Client: The target is the DUF1496 domain-containing protein from Neisseria shayeganii.

Target sequence: MLKQYLPGLALSLLALSGPLHADSGASGREIEFLSPSRNIYCTSWQNRAAVSCLAVQHSQAASGRPASCDLDWTPTVELGSRGAAKRSGLCHGDLPYNPDAGVLAYGQTVQGRDWRCLVAENGVRCENASGRGFHLNRTSRQLF

Starting antibody Fv, with heavy (HC) and light (LC) chains each numbered sequentially: VH: QVQLQQSGAELVKPGASVKLSCKASGYTFTYLFMYWVKQRPGQGLEWIGEIEPYSDITNFNEKFKSKATLTVDKSSSTAYMQLSSLTSEDSAVYYCTRRSPFDYWGQGTLVTVSA VL: DIQMTQSPASLSVSVGETVTITCRASENIYDWLAWYQQKQGKSPQLLVYAADSLKDGVPSRFSGSGSGTQYSLKINSLQSEDFGSYYCQHYYKTPYTFGGGTKLEIK

Predicted complex (target, then binder):
Amino acid sequence: MLKQYLPGLALSLLALSGPLHADSGASGREIEFLSPSRNIYCTSWQNRAAVSCLAVQHSQAASGRPASCDLDWTPTVELGSRGAAKRSGLCHGDLPYNPDAGVLAYGQTVQGRDWRCLVAENGVRCENASGRGFHLNRTSRQLF
Amino acid sequence: QVQLQQSGAELVKPGASVKLSCKASGYTFTYLFMYWVKQRPGQGLEWIGEIEPYSDITNFNEKFKSKATLTVDKSSSTAYMQLSSLTSEDSAVYYCTRRSPFDYWGQGTLVTVSA
Amino acid sequence: DIQMTQSPASLSVSVGETVTITCRASENIYDWLAWYQQKQGKSPQLLVYAADSLKDGVPSRFSGSGSGTQYSLKINSLQSEDFGSYYCQHYYKTPYTFGGGTKLEIK
């Protein structure tokens, strides 16, 4: 079902490219989604007030791995309802990644309670109501 | 210092096009959306649309979708809005502003459409 | 589209008075609401974001409140530099829309 989200034509079709949010009309469940390549995975918590994203395959700097992590370390970026985004990470055996999460199209947005994300070819950008946020791609976690 | 420096006033004829510019400085241009807002005397503020400089993705108020074209030049940290098929209803001050909420505004560009 | 209904359209008040401007959204905007001040001949300036957060440098006599569909801007002890126009704006989802404005004039 691909129609409305053609690359390079978002302008013409997308006024609706912010169609219903993953949780439109549903409450109480957290949101999760994947970028089109399935390389960026995002989940919400605190009843959709916050969002966390990671890149499965990445070349981000190794800095940030704590000495206490004896397992795999996957960098993450987190955004709360207010204030600045944070670079963080997961110390994990199996990456907590749901391959059945909804896959979004480029140009599509996702609306949480206090945040929203734009899915683009060059990464996922999320911002909160304070105008703070991040841009995540394979190589970086840029905060703003 | 964050600054958004807009191009100077324009006096143009009906049916023509005009391209307004907004040069950003004092922050990383590609991190934040750029927005355009119209203000006619006595008619308040209208959001025209937005562009993300990093991806070139745009969204428009439907009212302006056929009127305005938004672009950026990342190398010069400059956003542009082209207004086409100008009529007297397009006479207004046009602002660029960054981020949501709109925390810094350009000084405005007056466009006057007159025969 | 979310419609923003702002009232009153104008107020004539004296320095030292307290004013409240209200803004109603046609649907829940979940505190994604800003207030702007625009002085004659100038660009709008952000005062309040996220319904109740004051932008750095804005005097504490300004405060925002509300939730859901009902929001207010309050100015305690009005100063002479506070005269001008005030606009609410939601930025919850596109298109972002402004209230019709409130012109605050010296009595």

Consultant: Every structure and binding outcome here is computed rather than measured.

Client: How's binding affected by LC Tyr30Asp/Tyr91Arg?

Consultant: Very negatively, the prediction says, with no reliable bound arrangement. LC Tyr30 only grazes the target, but LC Tyr91 hydrogen-bonds through its backbone to target Arg116, and bonds to and packs against target Ala129. Placing another positive charge near Arg116 may be the problem, though the changes aren't separated.

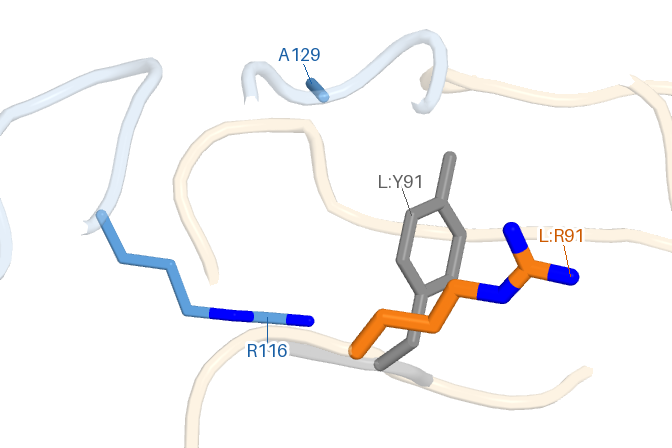
LC Tyr91Arg near target Arg116 and Ala129, with the old side chain gray, the new one orange and target residues blue. Throughout, dashed lines are the polar contacts of just the one model drawn; the description keeps to bonds found in a majority of the models.

Client: What's your verdict on HC Ile57Lys with LC Tyr92Gly: a help, a hindrance, or neither?

Consultant: A major predicted hindrance, leaving the docking uncertain. HC Ile57 lies against target Leu118 and Ala120, a nonpolar patch ill suited to a charge. LC Tyr92 rests on target Gln111, and glycine has no side chain to take over.

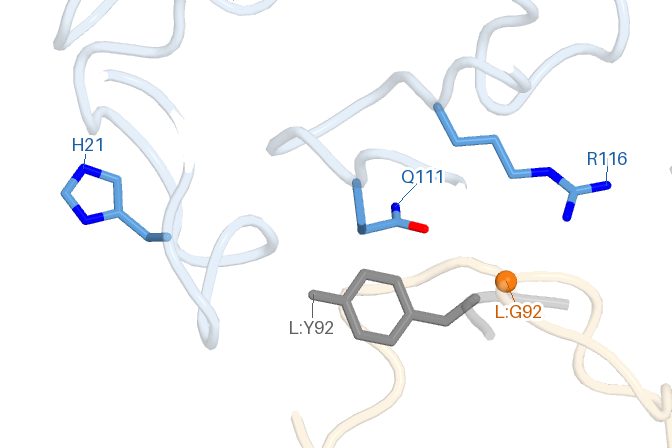
LC Tyr92Gly with target His21, Gln111 and Arg116.

Client: In which direction does HC Tyr31Arg/Asn59Asp push binding?

Consultant: Steeply downward in the model, with no dependable complex. HC Tyr31 packs against target Gln142 and Phe144 while its backbone bonds to target Arg125. Arginine gives up the ring and might repel Arg125. HC Asn59 has no lasting contact, so I suspect position 31.

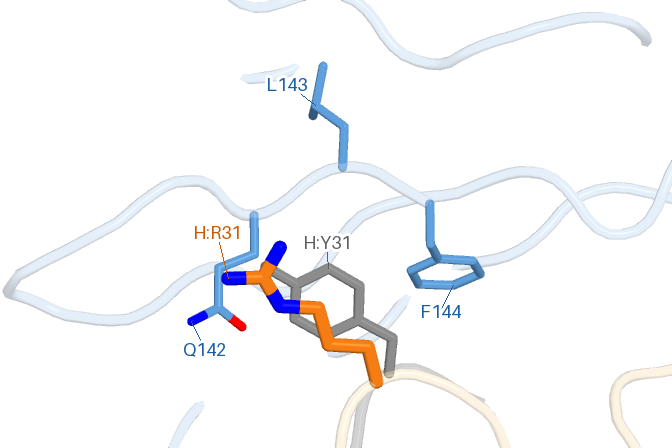
HC Tyr31Arg, overlaid on the earlier pose, with target Gln142, Leu143 and Phe144.

Client: Does HC Arg99Glu with LC Tyr92Gln enhance binding?

Consultant: No, it greatly reduces predicted binding, and the pose is unsettled. HC Arg99 sits near target Arg132, so reversing its charge looks attractive. But it also packs on target Gly131 and bonds to its backbone, which the shorter glutamate may not manage. Losing the LC Tyr92 ring could matter just as much.

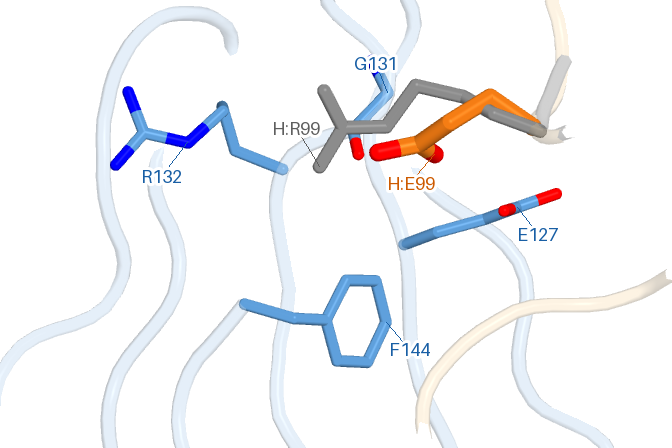
HC Arg99Glu, overlaid on the earlier pose, with target Glu127, Gly131, Arg132 and Phe144.

Client: How's binding affected by HC Glu52Gln/Tyr54Ser?

Consultant: Positively, by prediction, so this becomes the running best. HC Gln52 trades a salt bridge with target Arg125 for packing on target Leu118. HC Ser54 loses tyrosine's packing on target Asn122 and His135, but keeps the backbone bond to Asn122 and adds a side-chain bond there. A small hydroxyl plausibly suits that polar loop residue. LC Tyr92 also gains a backbone bond to target Gln111.

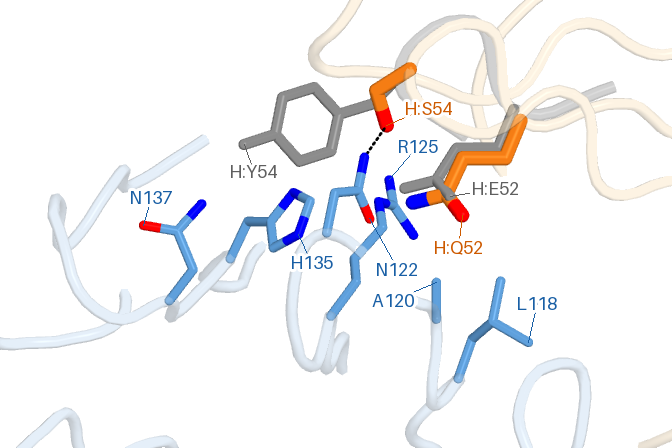
HC Glu52Gln/Tyr54Ser with target Leu118, Asn122, Arg125 and His135.

Client: Is HC Ser100Asn with LC Trp32Arg a help, a hindrance, or neither?

Consultant: A severe computed hindrance, with no convincing fit. HC Ser100 hydrogen-bonds to target Arg116. LC Trp32 bonds to the backbone of target Arg113 and spreads across target Asp114, Trp115, Arg116, Asn128 and Ala129. Arginine probably can't replace that broad ring, especially between positive neighbors.

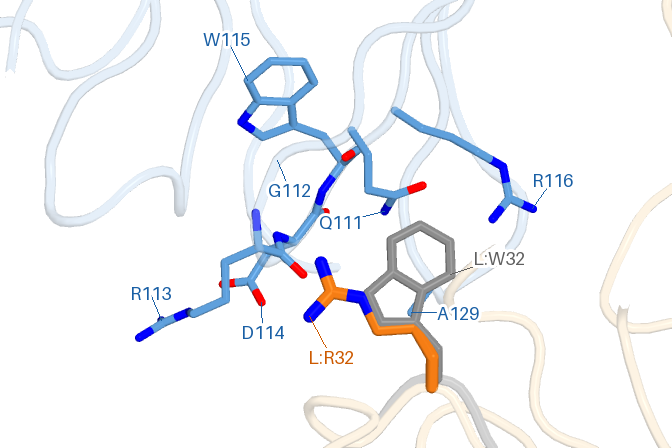
LC Trp32Arg, overlaid on the earlier pose, with target Arg113, Asp114, Trp115, Arg116 and Ala129.

Client: Which way does HC Thr58Ile/Arg99Asn push binding?

Consultant: Far downward, as modelled, and the placement becomes unreliable. HC Thr58 makes no consistent contact, while asparagine at HC 99 may be too short to reach target Gly131. An indirect effect of Ile58 on its loop remains possible.

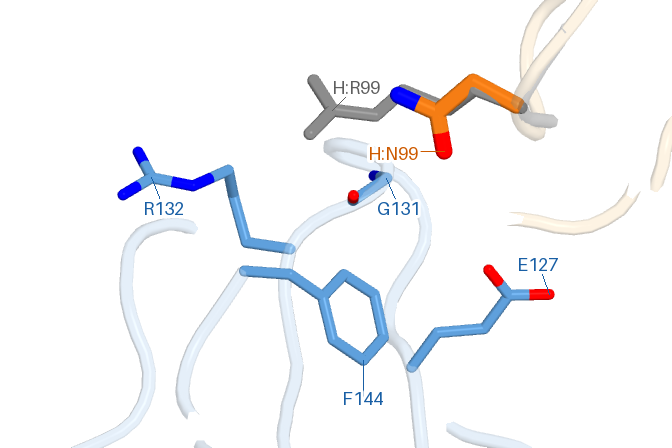
HC Arg99Asn, overlaid on the earlier pose, with target Glu127, Gly131, Arg132 and Phe144.

Client: Does HC Phe33Ile/Pro101Ile enhance binding?

Consultant: Yes, it enhances predicted binding, and both changes join the running best. HC Ile33 keeps phenylalanine's contact with target Arg125 but loses target Leu118. HC Pro101 only skims the target's Ala129 to Gly131 stretch, whereas isoleucine settles against Ser130. HC Ser100 also switches its hydrogen bond from target Arg116 to Glu127. Replacing rigid proline may let the loop seat better, though either change could be responsible.

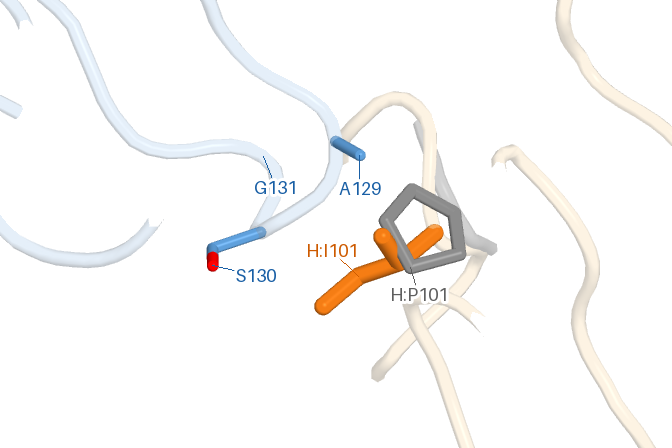
HC Pro101Ile with target Ala129, Ser130 and Gly131.

Client: How's binding affected by HC Gln52Glu with LC Glu27Asp/Asn28Glu/Asp52Asn?

Consultant: Positively, in the prediction, and the whole set carries forward. HC Gln52 makes only glancing contact in the running best; the restored glutamate packs on target Leu118 and Arg125, without its original salt bridge. LC Asn52 hydrogen-bonds to target Arg82 where aspartate forms a salt bridge. LC 27 and 28 have no steady contact either way. Closer packing may help, but the contacts don't clearly explain the gain.

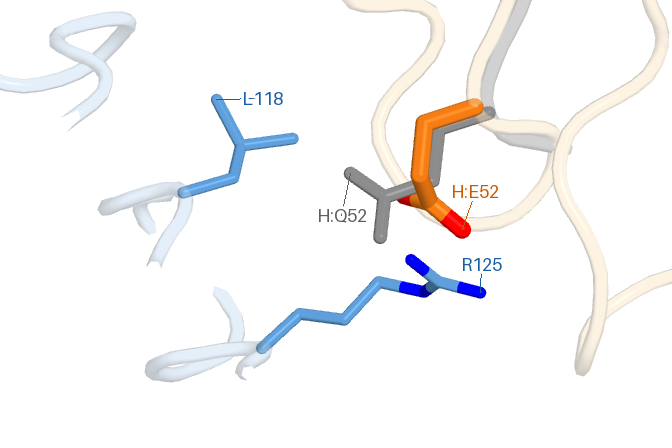
HC Gln52Glu with target Leu118 and Arg125.

Client: Your verdict on HC Leu32Ala with LC Tyr96Phe: help, hindrance, or neither?

Consultant: Neither, really. Predicted binding is about level, so the running best stays. HC Ala32 loses leucine's contact with target Phe144, while LC Phe96 packs on target Arg116, which tyrosine now only brushes. HC Ile57 picks up target Gly107, and HC Arg99 trades packing on target Gly131 for a bond to the Ser130 backbone. Gains and losses may cancel.

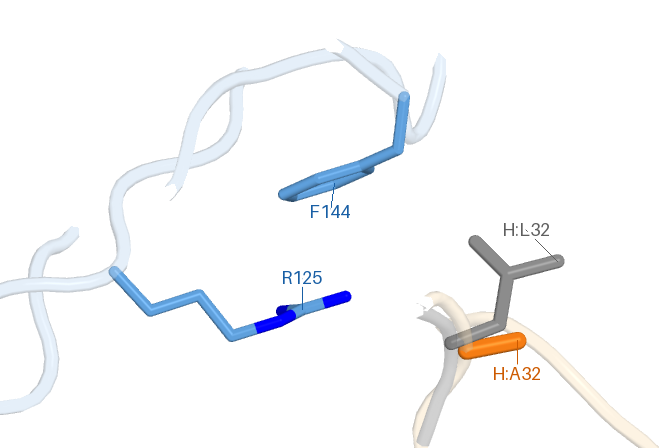
HC Leu32Ala with target Arg125 and Phe144.

Client: In which direction does LC Trp32Asn/Ala50Asp push binding?

Consultant: Sharply downward, the model suggests, with no trustworthy pose. Asparagine is too small to cover tryptophan's footprint. LC Ala50 fits against target Arg82 and Ala129, its backbone bonding to Arg82. Aspartate could in principle pair with that arginine, but burying a charge there may be costly.

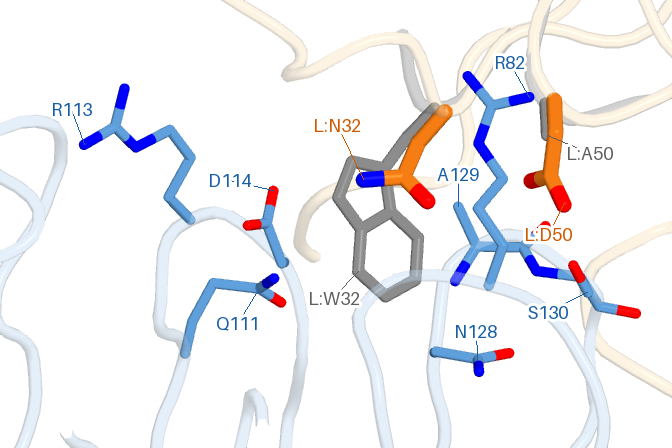
LC Trp32Asn/Ala50Asp, overlaid on the earlier pose, with target Arg82, Arg113, Asp114, Asn128 and Ala129.

Client: Does LC Tyr30Met/Asp31Arg/Tyr49Glu/Ala50Ile enhance binding?

Consultant: No, it reduces predicted binding. LC Met30 and Glu49 keep the tyrosines' packing on target Arg113 and Ser130, respectively. But LC Arg31 turns a salt bridge with target Arg82 into a meeting of like charges, and LC Ile50, despite reaching Ser130, loses the backbone bond to Arg82. HC Ser100 also lets go of target Glu127. Disruption around Arg82 is my likeliest explanation.

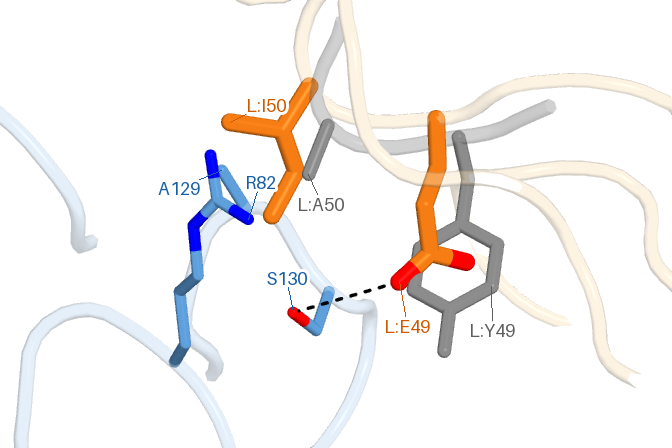
LC Tyr49Glu/Ala50Ile with target Arg82, Ala129 and Ser130.

Client: How's binding affected by HC Leu32Tyr/Ile33Arg/Ser55Tyr with LC Tyr30Lys?

Consultant: Very negatively, as computed, despite new contacts. HC Tyr32 stays on target Phe144. HC Tyr55, where serine hardly reaches, packs on target Ala120, Asn122 and Gly123 and bonds to His135. HC Arg33 and Glu52 gain salt bridges to target Glu127 and Arg125, respectively. However, Arg33 lands near target Arg116 and Arg125, HC Ser54 loses its bonds to Asn122, and LC Lys30 gives up packing on target Arg113. Repulsion and lost contacts seem to outweigh the additions.

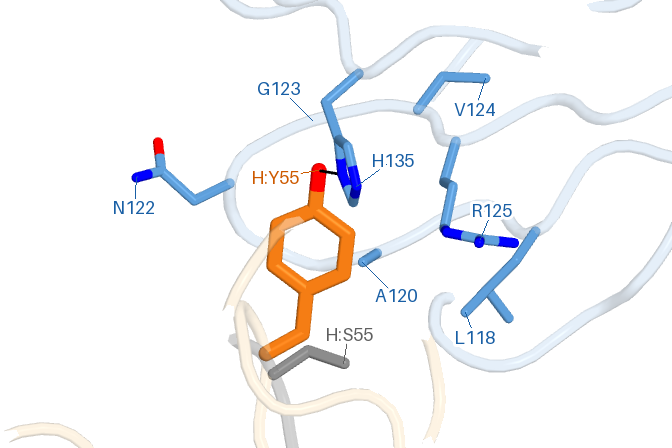
HC Ser55Tyr with target Ala120, Asn122, Gly123 and His135.

Client: Is HC Arg99Tyr with LC Tyr91Leu a help, a hindrance, or neither?

Consultant: A predicted hindrance. HC Tyr99 preserves the bond and packing with target Gly131 and removes the like charge near target Arg132. LC Leu91 keeps the backbone bond to target Arg116 but loses hold of Ala129. HC Ile57 gains target Gly107, while HC Tyr31 slips off target Phe144 and LC Ala50 stops packing on target Arg82. I suspect the missing LC Tyr91 ring and hydroxyl.

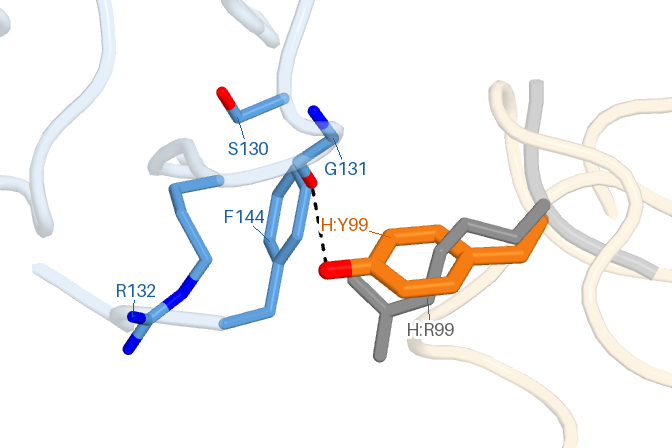
HC Arg99Tyr, with the old binder overlaid on the new pose, near target Ser130, Gly131, Arg132 and Phe144.

Client: Which way does HC Glu52Asn/Ile57Lys with LC Trp32Tyr/Asn52Asp push binding?

Consultant: Strongly downward in the prediction, with no clear binding mode. The HC changes alter residues resting on target Leu118. LC Tyr32 is aromatic but may not reproduce tryptophan's coverage or its bond to the target Arg113 backbone. LC Asp52, present in earlier well-docked designs, is the least likely cause.

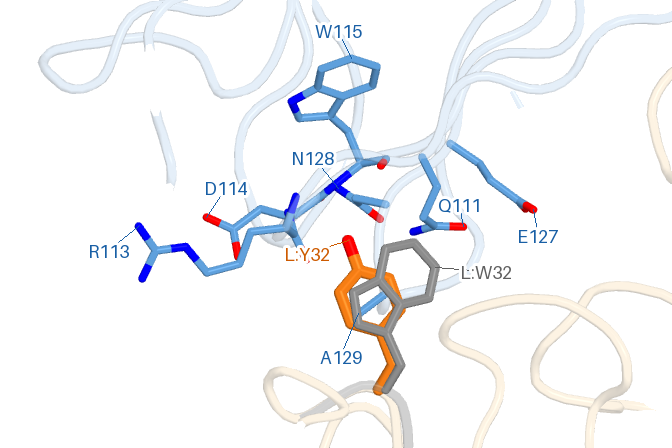
LC Trp32Tyr, overlaid on the earlier pose, with target Arg113, Asp114, Trp115, Asn128 and Ala129.

Client: Does HC Ile57Lys with LC Trp32Lys enhance binding?

Consultant: No, expected binding falls heavily, and no credible pose emerges. Flexible, charged lysines replace hydrophobic side chains, one on target Leu118 and Ala120, the other amid target Arg113 to Arg116. Both changes look chemically unfavorable, but neither appears alone.

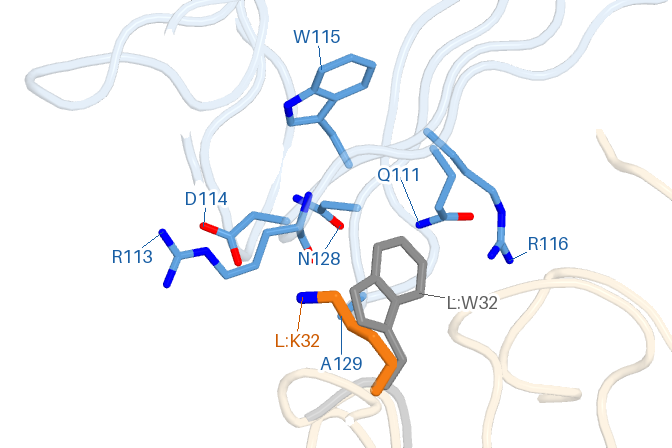
LC Trp32Lys, overlaid on the earlier pose, with target Arg113, Asp114, Trp115, Arg116 and Ala129.

Client: How's binding affected by HC Ser100Thr with LC Tyr96Asp?

Consultant: Negatively, according to the model. HC Thr100 packs on target Gly131 but loses serine's bond to target Glu127, perhaps because its extra methyl redirects the hydroxyl. LC Asp96 forms no salt bridge with target Arg116 and loses even tyrosine's faint contact.

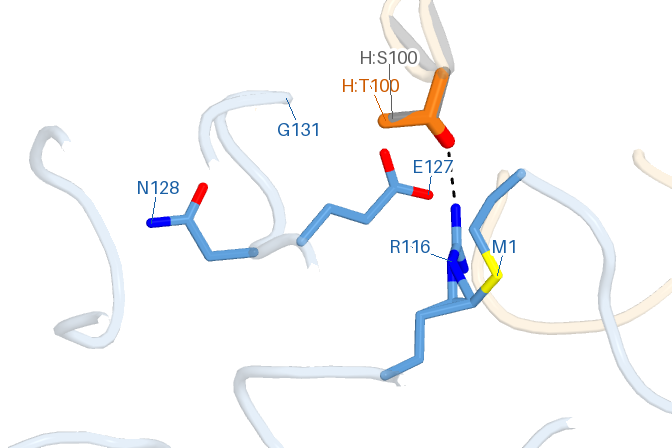
HC Ser100Thr, with the old binder overlaid on the new pose, near target Arg116, Glu127 and Gly131.

Client: Which design comes out best overall?

Consultant: The one carrying HC Phe33Ile/Tyr54Ser/Pro101Ile and LC Glu27Asp/Asn28Glu/Asp52Asn, with HC 52 back at glutamate. It is predicted to bind far better than the start, with a confidently modelled interface.

Its sequence: VH: QVQLQQSGAELVKPGASVKLSCKASGYTFTYLIMYWVKQRPGQGLEWIGEIEPSSDITNFNEKFKSKATLTVDKSSSTAYMQLSSLTSEDSAVYYCTRRSIFDYWGQGTLVTVSA VL: DIQMTQSPASLSVSVGETVTITCRASDEIYDWLAWYQQKQGKSPQLLVYAANSLKDGVPSRFSGSGSGTQYSLKINSLQSEDFGSYYCQHYYKTPYTFGGGTKLEIK

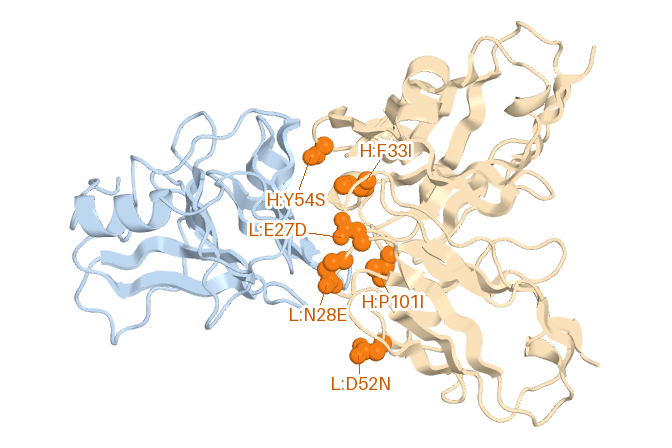
The whole final complex, target pale blue and binder pale orange, with side chains that differ from the start as orange spheres.

Client: So what does this target want from a binder?

Consultant: The predictions favor an aromatic LC core: Trp32 across target Arg113 to Arg116, Tyr91 on target Ala129, and Tyr92 on target Gln111. Around target Arg82, they favor acidic LC Asp31, small Ala50, and hydrogen-bonding Asn52 and Ser53.

On the HC, they favor Tyr31 against target Phe144, hydrophobic Ile57 on target Leu118 and Ala120, and Ile33 and Glu52 against target Arg125. Small hydroxyls suit HC 54 and 100, reaching target Asn122 and Glu127. Ile101 packs on target Ser130, and HC 99 seems to need enough length to reach target Gly131.

They argue against adding positive charge to face this arginine-rich surface, charging the hydrophobic contacts, or shrinking the key rings. Acidic replacements bring no automatic reward, nor do extra salt bridges. Because the changes come in groups, each single-position preference remains an inference.